Researcher: The target is a MarR family winged helix-turn-helix transcriptional regulator from Actinomycetes. Its sequence is: MSASVSDVAKTMWDFVYAYDAAYDRAARVCGLSASQACLLKAVSDGPSTMGQLATDLLCDASNVTQLVNRLETKGLVTRRVGHLDRRSKTVHITSAGAMLHREVTEAFSFPHEALGCLTPRQQETLADLLSVISGGSDRDMTRPVQA

The starting design, a 94-residue minibinder, is: NEEEEEEIIIKILIVFFEVGEERLLKIFRKLKKNPGDEFLLRFAKRVFFRLQKIFKKLEKRKRNPEILKEFKKVLKILEKMVKKFEKMFAKANQ

The predicted pose of the binder on its target:
């Protein structure tokens, strides 16, 4: 007996809320706002431009600048002028920033624990269904939901 | 068959959009009472972004043009509300 699509949608939106709330708590345990933690994650695998960060974090350029300023003051990121394009500034994570990002990731256990209760077959089914809904194959459930 | 799967996907996307809109409106009511809440504002913006993504998926499938027109109007209203609450958040945290 399957639940109605409306019931599934409600449960899924409640899951997204719980996911984001758990991430906010993990960031706060590490002394960061959720926005600061998201920025560290966004640059953890490589530098990003200020424009890319504005898009990824869903905030305007002045808010990104303020956020980067605060993280740079904390020694967690640095800004660099692009080698071939001086008008393009990129934000780079520091060793301290990478360490703090890892701490946030370790404190953020909600999606792994929730998924661990599923059988491998159930995990495959869920991944297929989420892929259809999201329009992509982002299988990393430890990352915040992005644009 | 592929046509039946397509109809199921479209129905799911429509329902997810409608339920997501309801959730976002509830968040806006909470933000009106507590405009300085960073988590609620951040979550509202993420929900709005997800609704835009659902709309784009529906738009690509080129089915149900009246629903697409309605959802586009809804997104314009929600965008204005997000911008309103962003302004209120900035004032509350000055």
């Amino acid at each position: 007996m399957s639940a109605s699509v409306s019931d599934v949608a409600k449960t899924m939106w409640d899951f997204v809320y719980a996911y984001d709330a758990a991430y906010d708590r993990a960031a706060r345990v590490c002394g960061l706002s959720a926005s600061q933690a998201c920025l560290l994650k966004a640059v953890s695998d490589g530098p990003s431009t200020m424009g890319q960060l504005a898009t990824d974090l869903l905030c305007d350029a002045s808010n990104v600048t303020q956020l980067v300023n605060r993280l740079e003051t904390k020694g967690l990121v640095t800004r660099r002028v692009g080698h071939l394009d001086r008008r393009s500034k990129t934000v780079h994570i520091t060793s301290a920033g990478a360490m703090l990002h890892r701490e946030v990731t370790e404190a953020f256990s909600f999606p792994h624990e929730a998924l661990g209760c599923l059988t491998p077959r159930q995990q495959e089914t869920l991944a297929d269904l989420l892929s259809v809904i999201s329009g992509g194959s982002d299988r990393d459930m430890t990352r915040p939901v992005q644009a | 068959n592929e046509e039946e799967e397509e109809e199921i996907i479209i129905k799911i996307l429509i329902v997810f959009f409608e339920v997501g809109e309801e959730r976002l409106l509830k968040i806006f009511r909470k933000l009106k009472k507590n405009p300085g809440d960073e988590f609620l504002l951040r979550f509202a913006k993420r929900v709005f972004f997800r609704l835009q993504k659902i709309f784009k998926k529906l738009e690509k499938r080129k089915r149900n043009p009246e629903i697409l027109k309605e959802f586009k109007k809804v997104l314009k209203i929600l965008e204005k509300m997000v911008k309103k609450f962003e302004k209120m958040f900035a004032k509350a945290n000055q």

Where does it sit?

Modeller: Mainly along a target helix running from V5 to D24. Binder helix 1 covers its early turns, and helix 2 covers the stretch from W13 onward, also reaching target A34, L58 and the C-terminal tail. Every structure and outcome here comes from computed predictions of the interface, with no measured affinity behind it. Each mutant is compared with the reference, meaning the best design so far.

Researcher: What do the binder swaps V19A+R42K do?

Modeller: They bring a large predicted loss. In the reference, binder V19 rests against target A9, K10 and W13, and binder R42 against target A34. The mutant cannot be placed reliably, so its contacts are unknown and neither swap can be blamed alone.

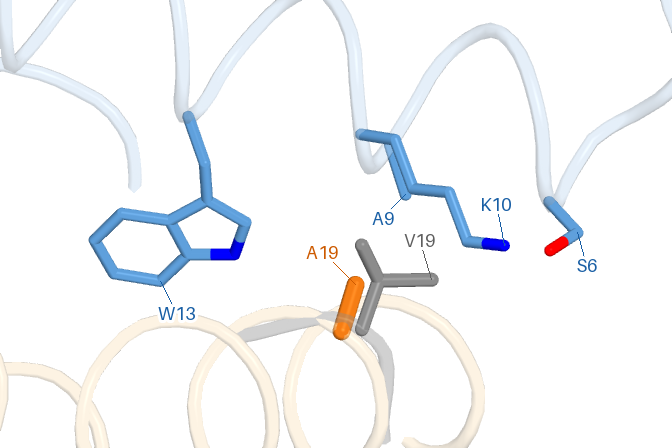
V19A is shown with the old side chain gray, the new one orange, and target S6, A9, K10 and W13 blue. These views use one predicted model apiece and draw its polar contacts as dashes; the text follows the consensus of the predictions, so the two can differ.

Researcher: What about R46I+F49K?

Modeller: A predicted loss. Binder I46 still touches target D20 but cannot form arginine's salt bridge to it, while position 49 leaves target Q146 and A147 for L58. Binder R42 now bridges to D20, which apparently does not compensate.

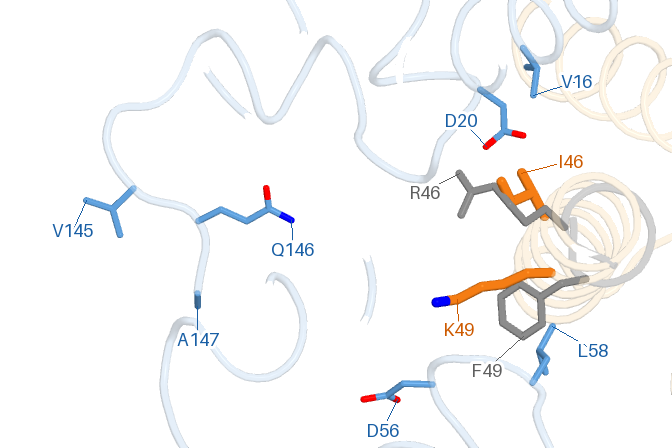
R46I+F49K is shown with target D20, L58, Q146 and A147.

Researcher: And V19L+K57N?

Modeller: This is also a predicted loss. The pose moves, and binder L19 keeps target A9 and K10 but loses W13, which binder F16 now leans on. Binder N57 hydrogen-bonds to the backbone of target I133, replacing lysine's packing against I133 and G135.

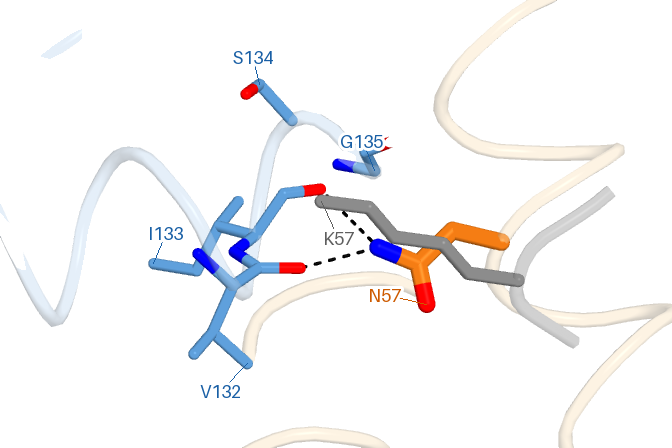
K57N appears beside target V132 through G135.

Researcher: How does R42S fare?

Modeller: The prediction is a loss. Serine gives up arginine's contact with target A34, the binder repositions, and its K45 loses a hydrogen bond to the backbone of target L58. Reaching A34 may help hold helix 2 in place.

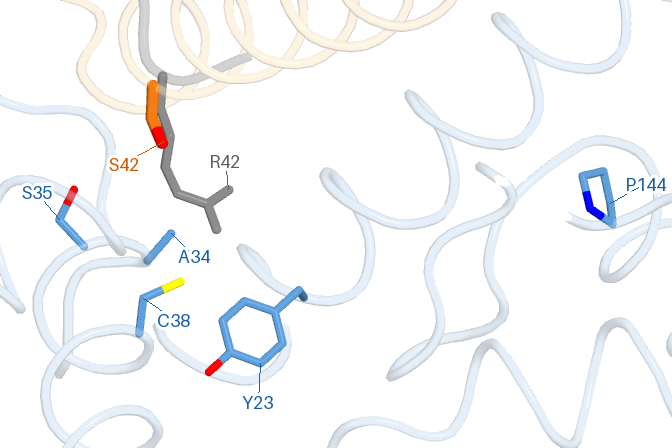
R42S is shown with target Y23, A34, S35 and C38.

Researcher: What happens with K45Y+K57R?

Modeller: It comes out as a predicted loss. Binder K45 lies against target L58 and hydrogen-bonds to its backbone, whereas tyrosine finds no lasting partner. Binder R57 bonds to the backbone of target I133 and touches S134, but that seems not to offset the lost anchor.

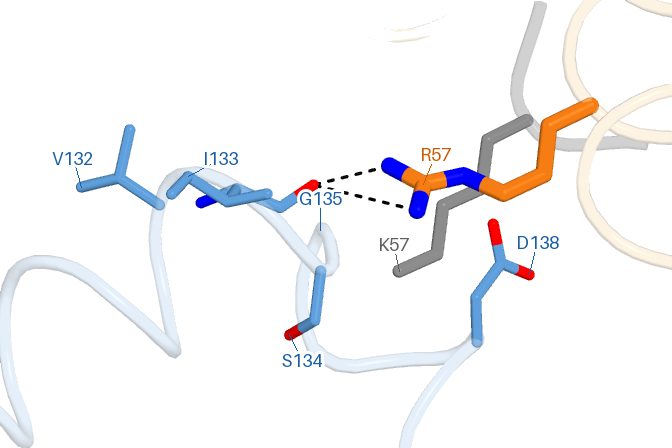
K57R appears near target I133, S134 and G135.

Researcher: And R42E+V47R?

Modeller: The predicted loss is large. No dependable binding arrangement emerges, so only the old contacts offer clues. Binder V47 sits against target W13, where a long, charged arginine may not fit, and the other swap reverses the charge beside target A34. Either could be responsible.

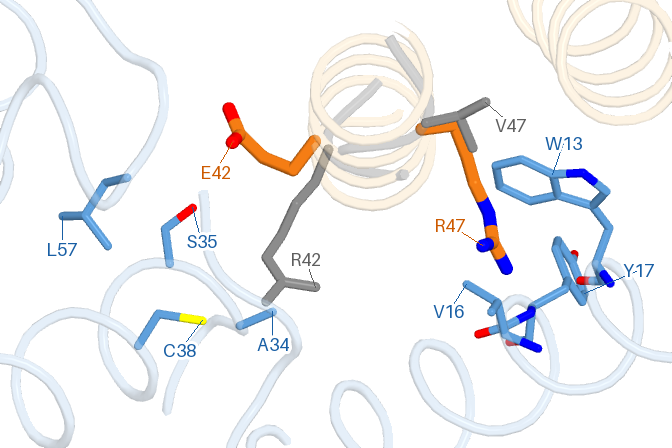
R42E+V47R is laid onto the reference pose, with target W13, Y17, A34 and S35.

Researcher: What does F43I+E86Q give?

Modeller: Essentially no predicted change. Binder I43 keeps target Y17 and D20 but loses V16, so a sizeable aliphatic group seems able to stand in for the ring. Binder position 86, on helix 3, only grazes target L58 either way.

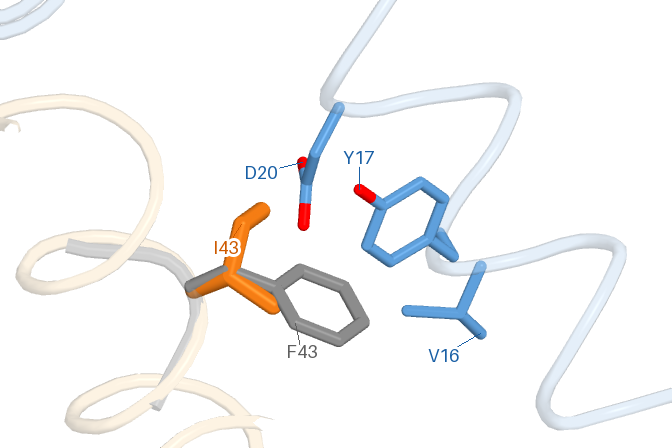
F43I is shown with target V16, Y17 and D20.

Researcher: How about V19I+E86Y?

Modeller: That pair gives a predicted loss. Binder I19 meets target A9, K10 and W13 just as valine does, and Y86 gives up only a marginal contact with target L58. The contacts do not explain this result.

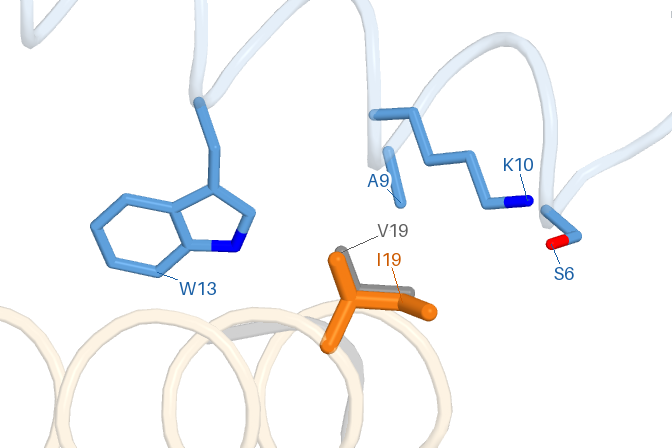
V19I appears with target S6, A9, K10 and W13.

Researcher: And F16I+K57I?

Modeller: A predicted gain, and this mutant becomes the reference. Binder I16 keeps target A9, M12 and the backbone hydrogen bond to W13, while trading contact with V8 for packing against W13. Binder position 57 moves from target I133 and G135 to S134. A branched hydrophobic residue may fit beside the tryptophan better than phenylalanine does, though neither swap is tested alone.

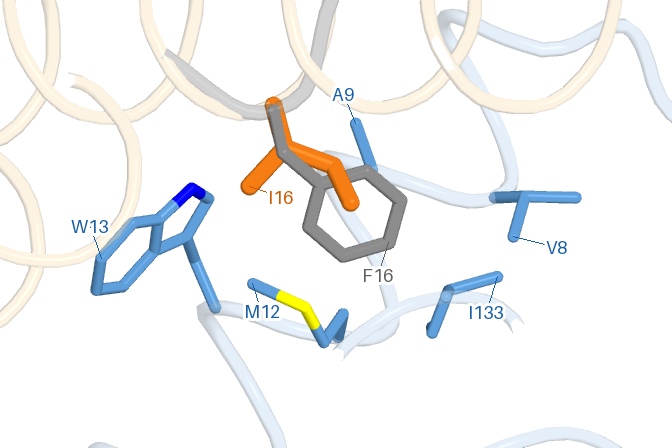
F16I is shown with target V8, A9, M12 and W13.

Researcher: What comes of V15A+F49H?

Modeller: Another predicted gain, so both swaps carry forward. Binder A15 keeps target V5 and releases S6. Position 49, which in this reference already lies against target L58, stays there as histidine. Elsewhere, binder E38 gains a hydrogen bond to target S35, and binder I57 leaves target S134. The new bond may help, but the contacts single out neither swap.

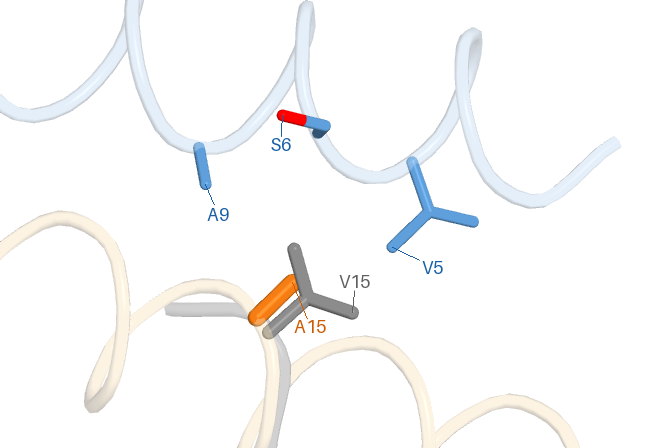
V15A appears beside target V5, S6 and A9.

Researcher: What about F39H+R42I?

Modeller: The prediction stays about level, so the reference stands. Binder F39 spreads across target Y17, D20, A21 and D24, whereas histidine hydrogen-bonds to D24. Binder I42 touches target A34 and S35. In the altered pose, binder R46 moves its salt bridge from target D20 to D24, and binder K45 bonds to the backbone of target L57. The new contacts appear to balance those lost.

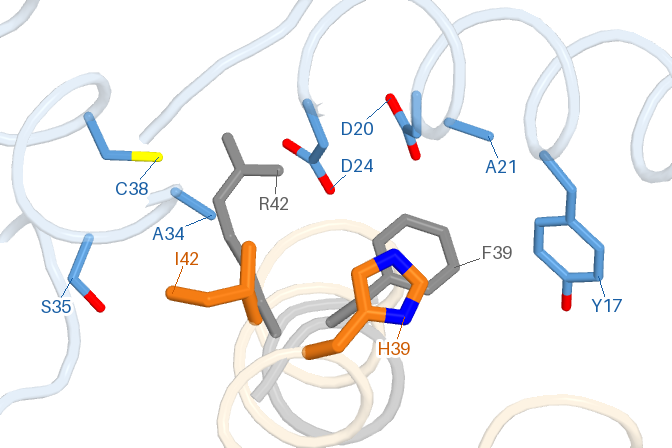
F39H+R42I is shown with target Y17, D20, D24, A34 and S35.

Researcher: And I16Q+F43V?

Modeller: A loss is predicted. Binder Q16 retains target M12 and the backbone bond but no longer nestles against A9 or W13. Binder V43 keeps target Y17 and loses V16 and D20. A polar group at one position and a smaller one at the other probably thin the hydrophobic cover over this helix.

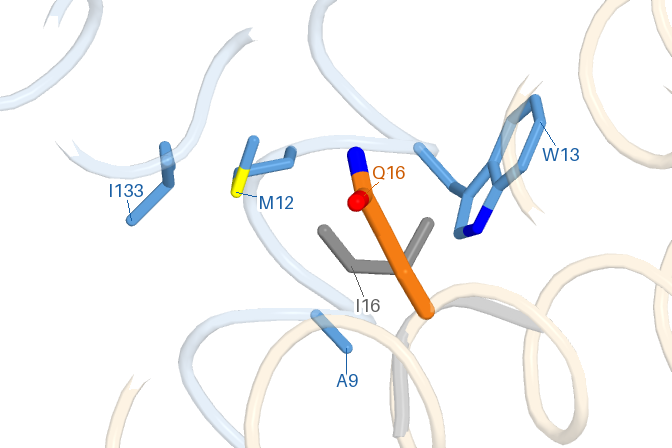
I16Q appears with target A9, M12, W13 and I133.

Researcher: What does V47A do?

Modeller: It yields a predicted gain and joins the reference. Alanine still touches target W13, and binder F43 now reaches that ring too. Binder R50 gains a salt bridge to target D20, and binder R46 a hydrogen bond to the backbone of target Q146. The smaller side chain plausibly lets helix 2 settle so that its neighbours engage better.

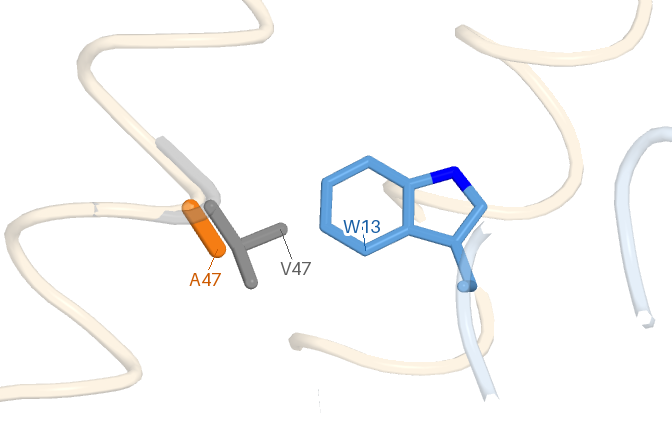
V47A is shown with target W13.

Researcher: How does K11E+Q94A compare?

Modeller: It is predicted to be about even. Binder E11 makes fuller contact with target V5 than lysine does, while the binder's terminal position 94 has no stable partner before or after.

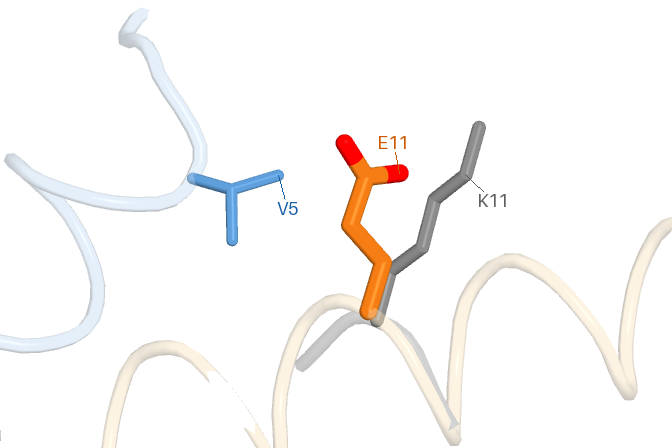
K11E, from K11E+Q94A, appears beside target V5.

Researcher: And K11E alone?

Modeller: Again the prediction hardly moves, and the swap is not kept. The same contact with target V5 appears, suggesting that extra contact at this edge adds little.

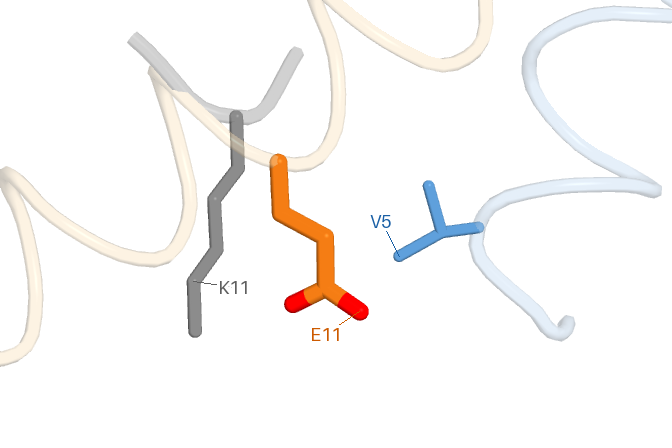
K11E alone is shown with target V5.

Researcher: What about R42Q?

Modeller: It produces a predicted loss. Glutamine leaves target A34 and merely brushes S35, while binder R46 loses its bonds to target D20 and Q146. As with serine, losing A34 comes with losses elsewhere on helix 2, whereas the neutral mutant containing I42 keeps that contact.

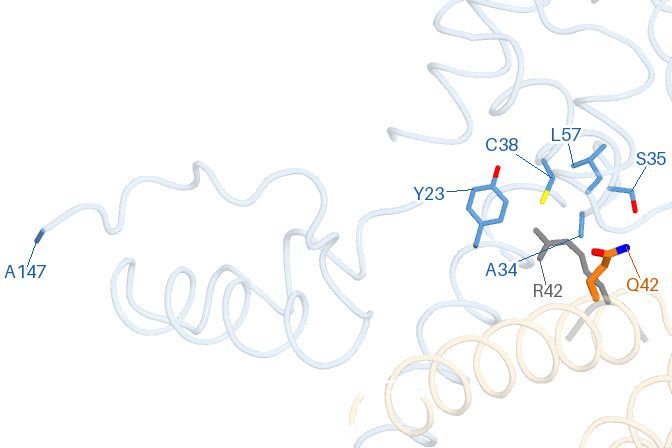
R42Q appears with target Y23, A34, S35 and C38.

Researcher: And E38D+K62G?

Modeller: No appreciable change is predicted. Binder D38 turns a faint contact into packing against target S33 and hydrogen bonds with S35 and the A34 and S35 backbone. However, it sits near the like-charged target D24, and binder R46 loses its bond to target Q146, so the effects may cancel. Binder loop position 62 stays out of steady contact.

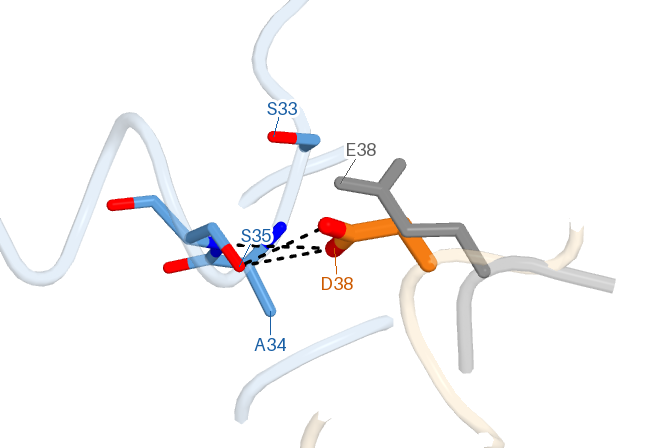
E38D is shown with target S33, A34 and S35.

Researcher: Which design is best overall?

Modeller: The one carrying V15A+F16I+V47A+F49H+K57I, a large predicted gain over the start, with a confidently modelled interface. Its sequence is: NEEEEEEIIIKILIAIFEVGEERLLKIFRKLKKNPGDEFLLRFAKRAFHRLQKIFKILEKRKRNPEILKEFKKVLKILEKMVKKFEKMFAKANQ

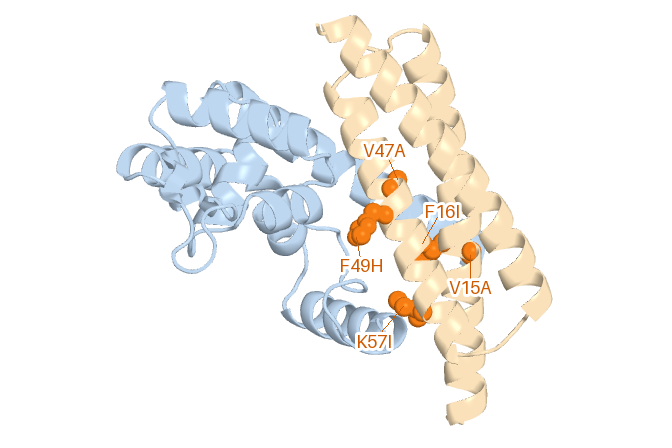
The final complex shows the target pale blue, the binder pale orange, and side chains that differ from the start as orange spheres.

Researcher: So what does this target want from a binder?

Modeller: The predictions favor close packing around target W13, supplied by binder I16, V19, F43, A47 and L51. Position 47 does best small, while 16 and 43 appear to suit substantial hydrophobic side chains. Valine is the safest choice at 19, although its replacements all come paired with other swaps.

Around that core, they favor arginines facing the target's acids, with binder R23 at target D14 and binder R46 and R50 at target D20. Binder F39 covers target Y17 to D24, binder K45 and H49 hold target L58, and binder position 42 seems to need a side chain that reaches target A34.

They argue against serine or glutamine at binder 42 and, less certainly, against polar or charged replacements at 16 and 47 or giving up the polar bonds of K45 and R46. Extra contacts at the rim, as at binder 11 and 38, bring no clear predicted gain.